User: The target is an ASCH domain-containing protein from Rhizobiaceae, possibly one domain of it: MRTASMIGSDSAPPISATNWICLQRRNCPGGEMDIESCTKIIAETMPGREDQCFGPISIGSSPVSADEGARLILDGIKTATSSPFWEFPDGKIPYKGALSVLLDGRGEARAIVETSSVDIVPFNQVSEEFAFAYGEGDRSMTWFRSKIGDWYRSYAASSGNPFTEDTPVICERITVVAVLPSSDGNSSEN

The starting minibinder is: SLKELEDKKAKIYQKLFKNFGKSIKSVSIDFTDDGKVEVEIESKDKKIKESLSDFGPDVIVIQK

In silico complex, binder last:
Amino acid sequence: MRTASMIGSDSAPPISATNWICLQRRNCPGGEMDIESCTKIIAETMPGREDQCFGPISIGSSPVSADEGARLILDGIKTATSSPFWEFPDGKIPYKGALSVLLDGRGEARAIVETSSVDIVPFNQVSEEFAFAYGEGDRSMTWFRSKIGDWYRSYAASSGNPFTEDTPVICERITVVAVLPSSDGNSSEN
Amino acid sequence: SLKELEDKKAKIYQKLFKNFGKSIKSVSIDFTDDGKVEVEIESKDKKIKESLSDFGPDVIVIQK
């Protein structure tokens, strides 16, 4: 497995290969949430939109990183995410209007995010504006190409899909469309 | 149905990037109101349209 990025760190992404950006359920470090649970959350919060559920999303390879990633998204700093196309071998990628349930490092649902746009472009054509919206590191193109590129090269080696500068990258824009109540925000231990 | 359209979109993406990946500068795929799949591709490879014809007449290819 692999790590897409180290949120809150200036160091290179770990080569241990957990997919930080991916919407894969088994990369949710605080625990797994199935698509049925995500659908119920969406149905309760945004009735009539539950058919748009794409499942959970968790940022990073650890509970600490998932907490930081959720915070970046909730604060409006991280408004984009990306994945190499080969991460979806069945071709079923996120689509415009898809709803995902954002998990924190404990696996708790913190928000519903909507994919507002999807563009597939070669890695070497990802824009500076997208790197800023990606919201990690120093938000620069240099950081994105270096750290995310190194991550994708490591991931490609472990998955048998060569990474090149021409590799198609799914570039998503995301927005928070609902903030979910935190069970820790007002509670006392009973 | 939406499921059939999403499945077709997935297969089109897979075929495009498997067979023409090095020549494609961008791809976007949308559904039309009358249930067709519109594929917009930036590429100079003239074989792409013919390659997608196997998906039938409900796939519209716009190549630029």
């Amino acid at each position: 497995m692999r790590t897409a990025s180290m949120i809150g760190s200036d160091s290179a992404p770990p080569i241990s290969a957990t997919n930080w950006i991916c919407l894969q359920r088994r990369n949710c470090p605080g625990g797994e949430m199935d698509i049925e649970s995500c659908t119920k959350i969406i149905a309760e919060t945004m009735p009539g939109r539950e058919d748009q559920c794409f499942g959970p999303i968790s940022i990073g390879s650890s509970p600490v990183s998932a907490d930081e990633g959720a915070r970046l998204i909730l604060d409006g700093i991280k408004t984009a995410t990306s994945s190499p196309f080969w991460e979806f071998p069945d071709g079923k990628i996120p689509y415009k209007g898809a709803l995902s349930v954002l998990l924190d490092g404990r696996g708790e649902a913190r928000a519903i995010v909507e994919t507002s746009s999807v563009d597939i472009v070669p890695f070497n054509q990802v824009s500076e504006e997208f790197a800023f919206a990606y919201g990690e590191g120093d938000r620069s193109m240099t950081w994105f190409r270096s750290k995310i590129g190194d991550w994708y090269r490591s991931y490609a080696a472990s998955s048998g899909n060569p990474f090149t500068e021409d590799t198609p990258v799914i570039c998503e824009r995301i927005t928070v469309v609902a903030v979910l109540p935190s069970s820790d925000g007002n509670s006392s231990e009973n | 149905s939406l499921k059939e359209l999403e499945d077709k979109k997935a297969k089109i993406y897979q075929k495009l990037f498997k067979n023409f990946g090095k020549s494609i500068k961008s791809v976007s795929i949308d559904f039309t109101d009358d249930g067709k799949v519109e594929v917009e591709i930036e590429s100079k490879d003239k074989k792409i349209k013919e390659s997608l014809s196997d998906f039938g007449p409900d796939v519209i290819v716009i190549q630029k």

Where do they meet?

Reply: The site spans the target's helical Phe85, the loop from Pro89 to Lys96, and strand residues including Ile120 and Pro168. On the binder's first helix, Tyr13 and Phe17 cover hydrophobic side chains, Ala10 and Gln14 lie against the loop, and Asp7 forms a salt bridge with target Lys92. All structures, and all verdicts on whether binding improves, weakens or holds, are computed rather than measured.

User: Trial 1 gives the binder Asp7Glu, Ala10Tyr and Val27Leu. What happens?

Reply: It ranks worse than the start, our baseline, and cannot be placed reliably on the target. Glu keeps the charge that pairs with target Lys92, but Tyr may be too bulky where Ala10 rests against target Gly91 and Lys92.

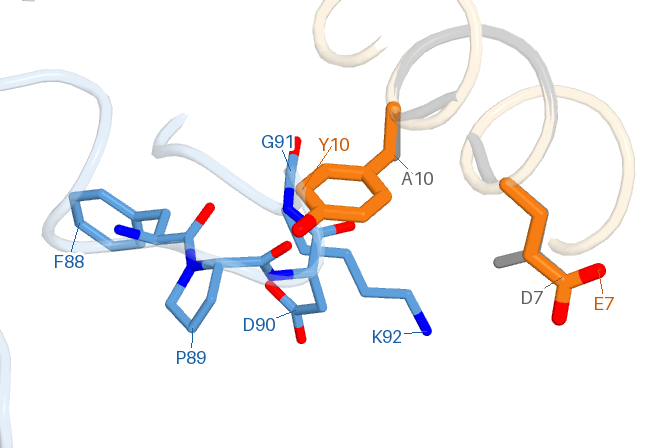
Ala10Tyr and Asp7Glu overlaid on the earlier pose near target Gly91 and Lys92, with old side chains gray, new ones orange and target residues blue. Only one of the repeated predictions is pictured each time, with dashes for its possible hydrogen bonds; the text counts only contacts that most of the models share.

User: What about Asp7Tyr, Ala10Thr and Phe17Leu in trial 2?

Reply: Predicted affinity is lower, with no dependable pose. The charge facing target Lys92 disappears, position 10 grows, and Leu replaces the ring covering target Phe85, Ile120 and Pro168. Any of these could be responsible.

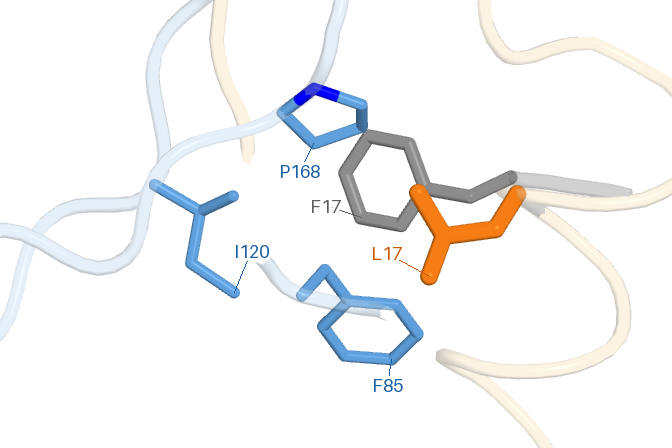
Phe17Leu overlaid on the earlier pose beside target Phe85, Ile120 and Pro168.

User: Trial 3 combines Tyr13Arg, Gln14Leu and Phe17Tyr.

Reply: These are expected to hurt, and the binding geometry becomes uncertain. Tyr13 lies on target Phe85, Ile93 and Ile120, probably a poor setting for charged Arg. Leu also cannot reproduce Gln14's hydrogen bond to the target's Pro89 backbone.

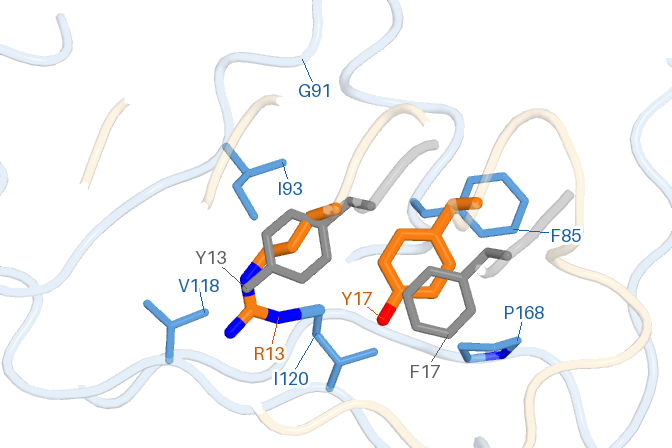
Phe17Tyr and Tyr13Arg with target Phe85, Ile93, Ile120 and Pro168.

User: And trial 4, with Lys3Arg, Tyr13Ala and Val27Lys?

Reply: It ranks worse, without a convincing complex. Arg retains the positive charge near target Lys92, Ala may leave the hydrophobic patch under position 13 uncovered, and Lys27 brings charge near target Ile120.

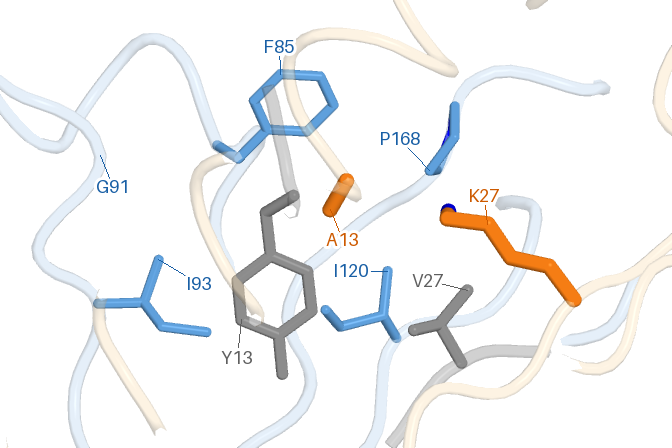
Tyr13Ala and Val27Lys near target Phe85, Ile93 and Ile120.

User: How do Asp7Gly, Gln14Asp and Phe17Arg fare in trial 5?

Reply: Predicted affinity falls, and no clear pose emerges. Gly cannot form the salt bridge and tends to loosen helices. Asp14 could repel target Asp90, while Arg17 puts charge where a ring meets nonpolar surface.

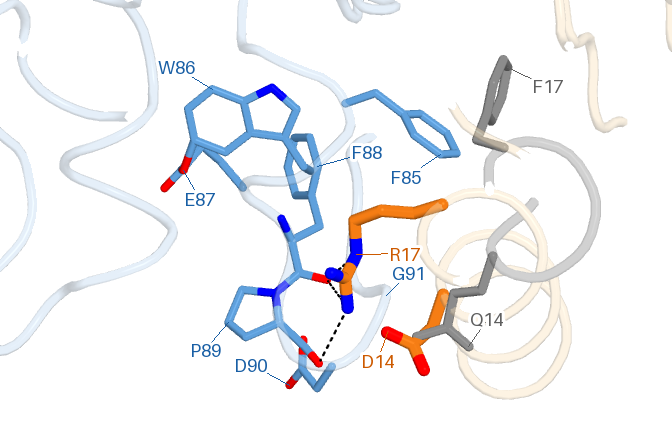
Phe17Arg and Gln14Asp near target Phe85, Pro89 and Asp90.

User: Trial 6 is Asp7Gln, Lys9Asp and Ala10His.

Reply: The set is expected to hurt, leaving the placement unresolved. Gln neutralizes the partner of target Lys92, and His may crowd the loop. Asp reverses the charge at position 9, which only grazes target Tyr95 in the baseline.

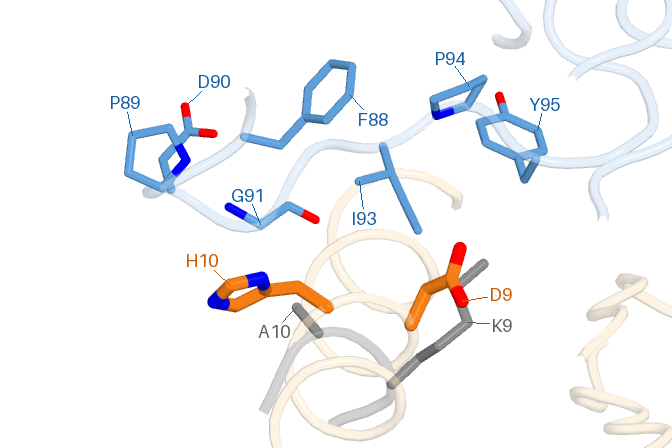
Ala10His and Lys9Asp beside target Gly91, Ile93 and Tyr95.

User: What comes of Asp7Tyr, Phe17Lys and Lys25Arg in trial 7?

Reply: A worse ranking, and no trustworthy pose. Losing the salt bridge and offering Lys to target Phe85 and Ile120 are both plausible causes. The substitution at 25 conserves charge on the fringe of the site.

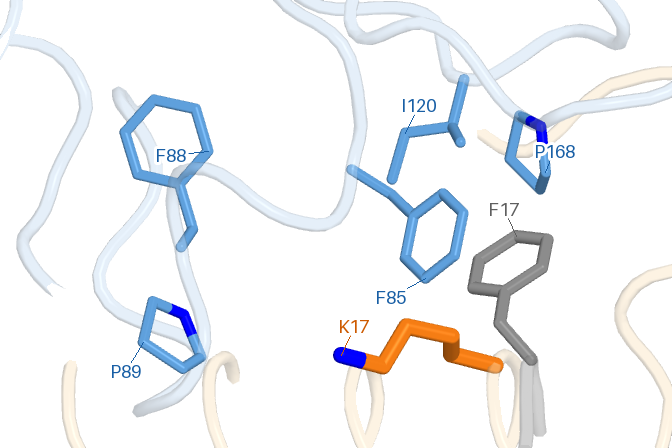
Phe17Lys with target Phe85, Ile120 and Pro168.

User: Trial 8 tries Asp7Trp, Ala10Gln and Lys25Tyr.

Reply: Its predicted affinity is lower, and its position on the target is unclear. Trp cannot pair with target Lys92 as Asp does, and Gln may need more room than the loop leaves around Ala10.

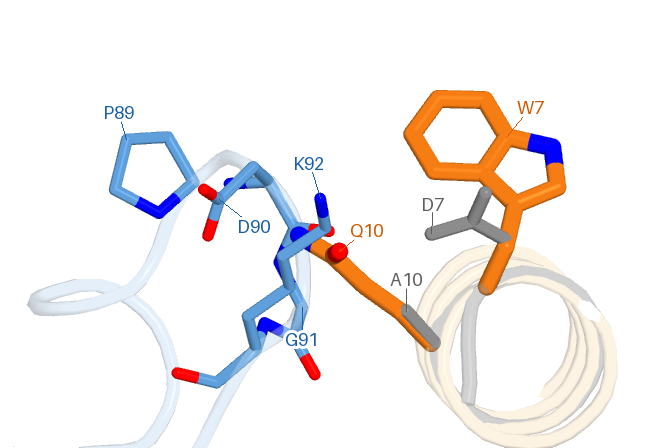
Ala10Gln and Asp7Trp overlaid on the earlier pose by target Gly91 and Lys92.

User: And Asp7Asn, Tyr13Asn and Lys25Met in trial 9?

Reply: This ranks worse, with no settled binding mode. Asn keeps Asp7's shape without its charge, and at 13 it offers a short polar group to hydrophobic target residues. Their effects cannot be separated.

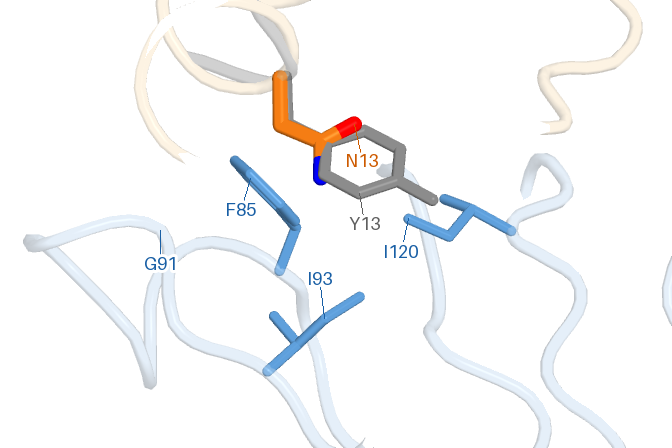
Tyr13Asn overlaid on the earlier pose near target Phe85, Ile93 and Ile120.

User: Trial 10 makes Glu6Asp, Ser26Tyr and Val27Thr.

Reply: They are expected to hurt, and the pose becomes unreliable. Glu6 only brushes target Tyr95, as Ser26 and Val27 do target Ile120, so the contacts do not explain the loss.

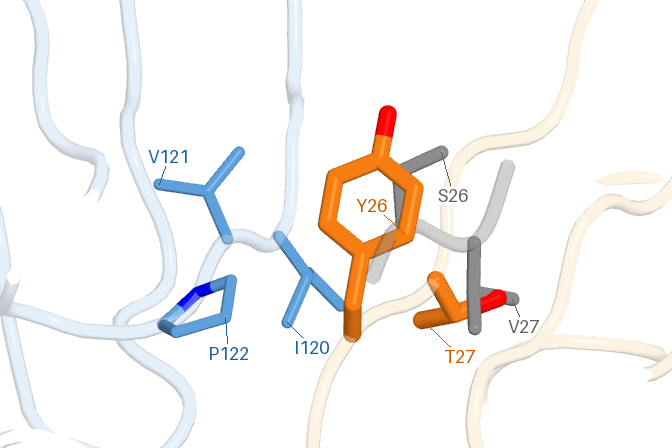
Ser26Tyr and Val27Thr beside target Ile120, Val121 and Pro122.

User: What about Gln14Leu, Phe17Tyr and Ser51Ala in trial 11?

Reply: Predicted affinity drops, with no credible pose. Leu gives up the hydrogen bond to target Pro89, Tyr adds a hydroxyl to the ring at 17, and binder Ser51 has no stable target contact. The cause is unclear.

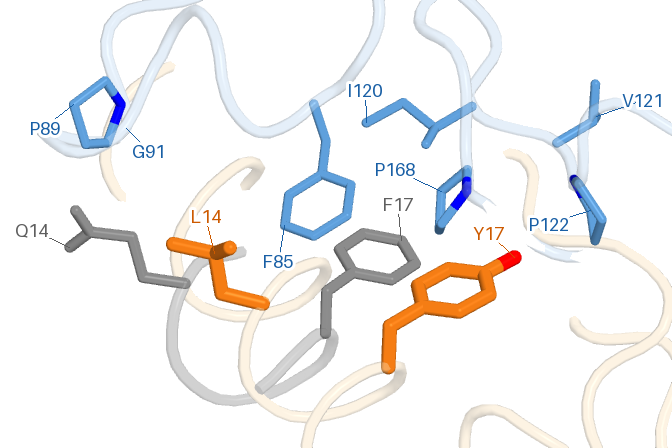
Gln14Leu and Phe17Tyr with target Phe85, Pro89, Ile120 and Pro168.

User: Trial 12 brings Tyr13Trp, Gln14Met and Ser26Phe.

Reply: It ranks worse and finds no definite placement. Trp is hydrophobic but may be too large for the space by target Phe85 and Ile93. Met also lacks Gln14's hydrogen-bonding amide.

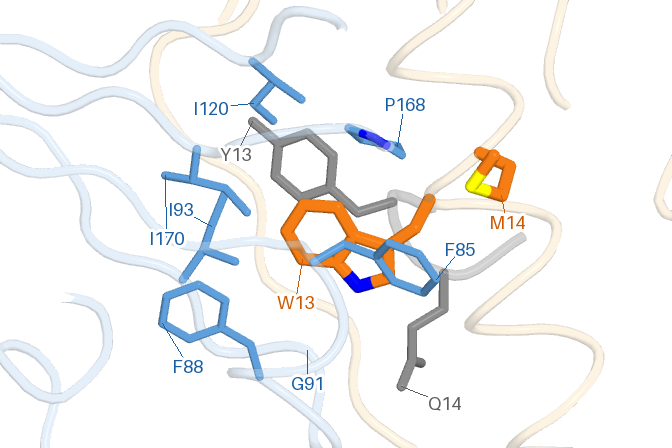
Tyr13Trp and Gln14Met near target Phe85, Gly91 and Ile93.

User: Trial 13 is Tyr13Ile alone.

Reply: Predicted affinity is far higher, and this becomes the baseline. Ile keeps contact with target Phe85 and Ile93 but no longer reaches Ile120. Binder Leu2 now meets target Gln52 and Tyr95, and binder Lys9 hydrogen-bonds to the target's Ile93 backbone, while binder Gln14 leaves target Gly91. A compact hydrophobic side chain probably lets the helix seat better, which fits the earlier results with Arg, Ala, Asn and Trp.

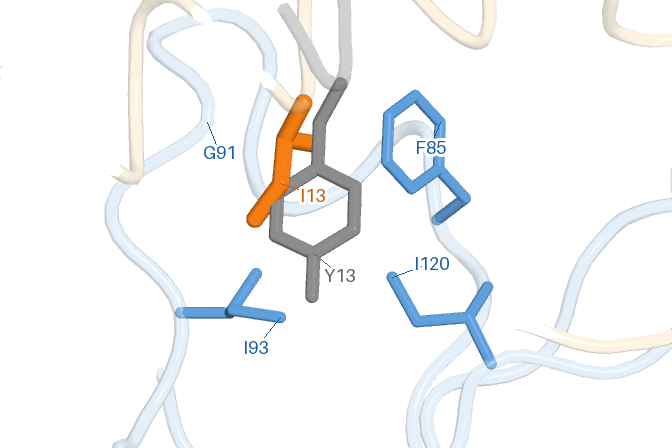
Tyr13Ile with target Phe85, Gly91, Ile93 and Ile120.

User: How does trial 14 do, with Leu2Met, Ala10Val and Asp30Lys?

Reply: It ranks far worse than the new baseline, with no reliable pose. Even Val may crowd target Gly91 and Lys92. However, Met also alters the contact with target Gln52 and Tyr95, and Lys30 puts positive charge near target Lys96.

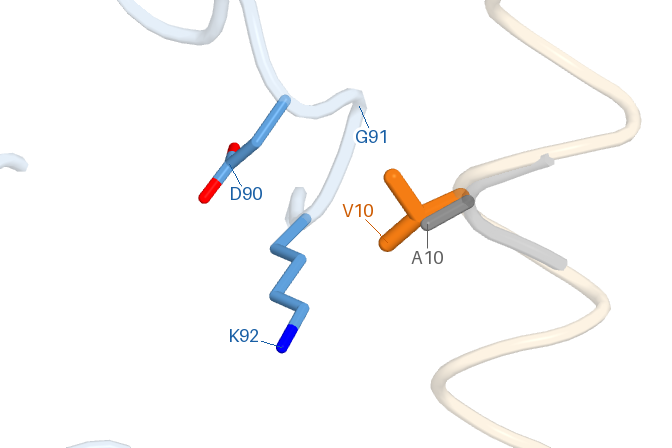
Ala10Val overlaid on the earlier pose against target Asp90, Gly91 and Lys92.

User: Trial 15 combines Leu2Ile, Phe17Tyr and Lys25Arg.

Reply: These are expected to help, and all join the baseline. Tyr17 covers target Phe85, Ile120 and Pro168 just as Phe does. Ile2 keeps target Tyr95 but loses Gln52, Arg25 remains peripheral, and binder Lys9 loses its hydrogen bond to target Ile93. The contacts do not account for the gain. Tyr17 also appears in worse-ranked trials, so its context seems to matter.

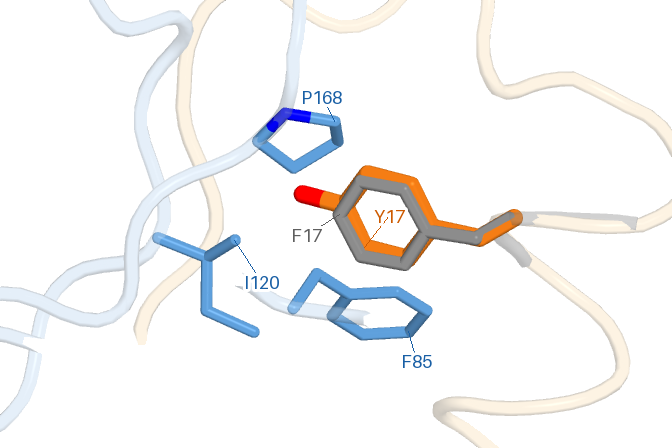
Phe17Tyr against target Phe85, Ile120 and Pro168.

User: And Glu6Ile, Gln14Leu and Val27Leu in trial 16?

Reply: Predicted affinity rises, and all three are carried forward. Ile6 replaces Glu against target Tyr95 with a nonpolar surface. Leu14 gives up the hydrogen bond to target Pro89 but rests on Asp90 and Gly91. Leu27 keeps this position's backbone hydrogen bond with target Ile120 and adds side-chain packing there, while binder Ile2 reaches target Asp51. Better nonpolar contact may explain the gain, though Leu14 and Leu27 also occur in earlier, worse-ranked combinations.

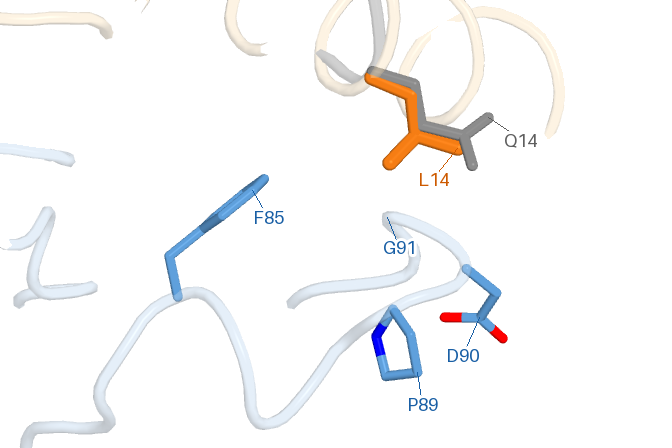
Gln14Leu near target Pro89, Asp90 and Gly91.

User: Trial 17 is Leu14Thr by itself.

Reply: It ranks about the same, so Leu stays. Thr only skims target Asp90 and Gly91, which suggests that Leu's closer packing there contributes little.

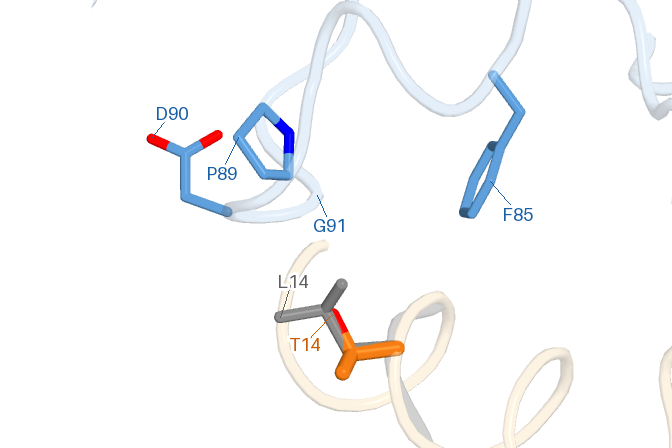
Leu14Thr near target Pro89, Asp90 and Gly91.

User: What do Leu14His, Arg25Leu and Leu27Ile do in trial 18?

Reply: They are expected to hurt, so the baseline stands. His14 restores the hydrogen bond to target Pro89 but leaves Gly91, and Leu25 stays marginal. Ile27 keeps the backbone bond with target Ile120 but loses the packing. Binder Ile6 gains target Lys92, while binder Lys9 and Ala10 pull away from target Tyr95 and Lys92 respectively. The lost packing may outweigh the new contacts.

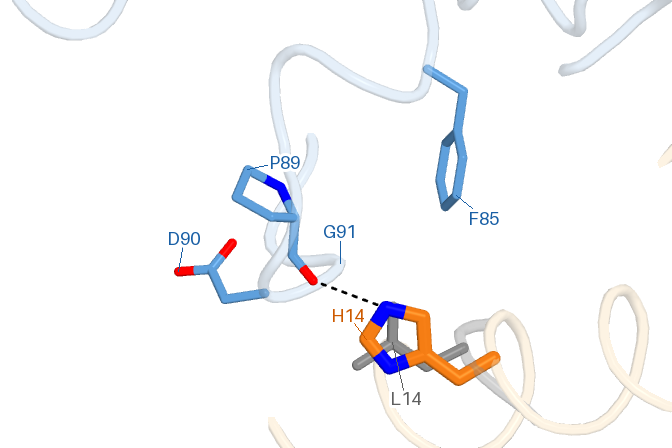
Leu14His near target Pro89, Asp90 and Gly91.

User: Which design is best overall?

Reply: The trial 16 design, which ranks far better than the start and has a confidently predicted interface. It carries Leu2Ile, Glu6Ile, Tyr13Ile, Gln14Leu, Phe17Tyr, Lys25Arg and Val27Leu.

Its sequence is: SIKELIDKKAKIILKLYKNFGKSIRSLSIDFTDDGKVEVEIESKDKKIKESLSDFGPDVIVIQK

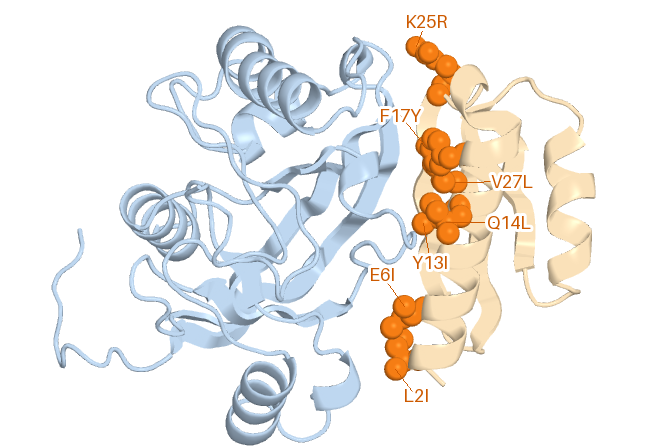
The final complex, target pale blue and binder pale orange, with side chains that differ from the start as orange spheres.

User: What does this target want from a binder?

Reply: The predictions favor a helix with a largely nonpolar face. The clearest preference is Ile at 13, against target Phe85 and Ile93, the only gain traced to a single substitution. Beside it, they favor an aromatic ring at 17 over target Phe85, Ile120 and Pro168. Binder Ile2, Ile6, Lys9 and Phe31 gather around target Tyr95, with Lys9 also hydrogen-bonding to the target's Pro94 backbone.

At the loop, they favor keeping the small Ala10 and the salt bridge from Asp7 to target Lys92, while position 14 accepts Leu or Thr. On the binder's strand, Leu27 packs and hydrogen-bonds with target Ile120, and Ser28 bonds to the target's Val118 backbone.

The predictions discourage enlarging position 10, replacing Asp7, putting charge at 13 or 17, and using very small, polar or very bulky side chains at 13. These cautions come mostly from combined substitutions, so each remains an inference.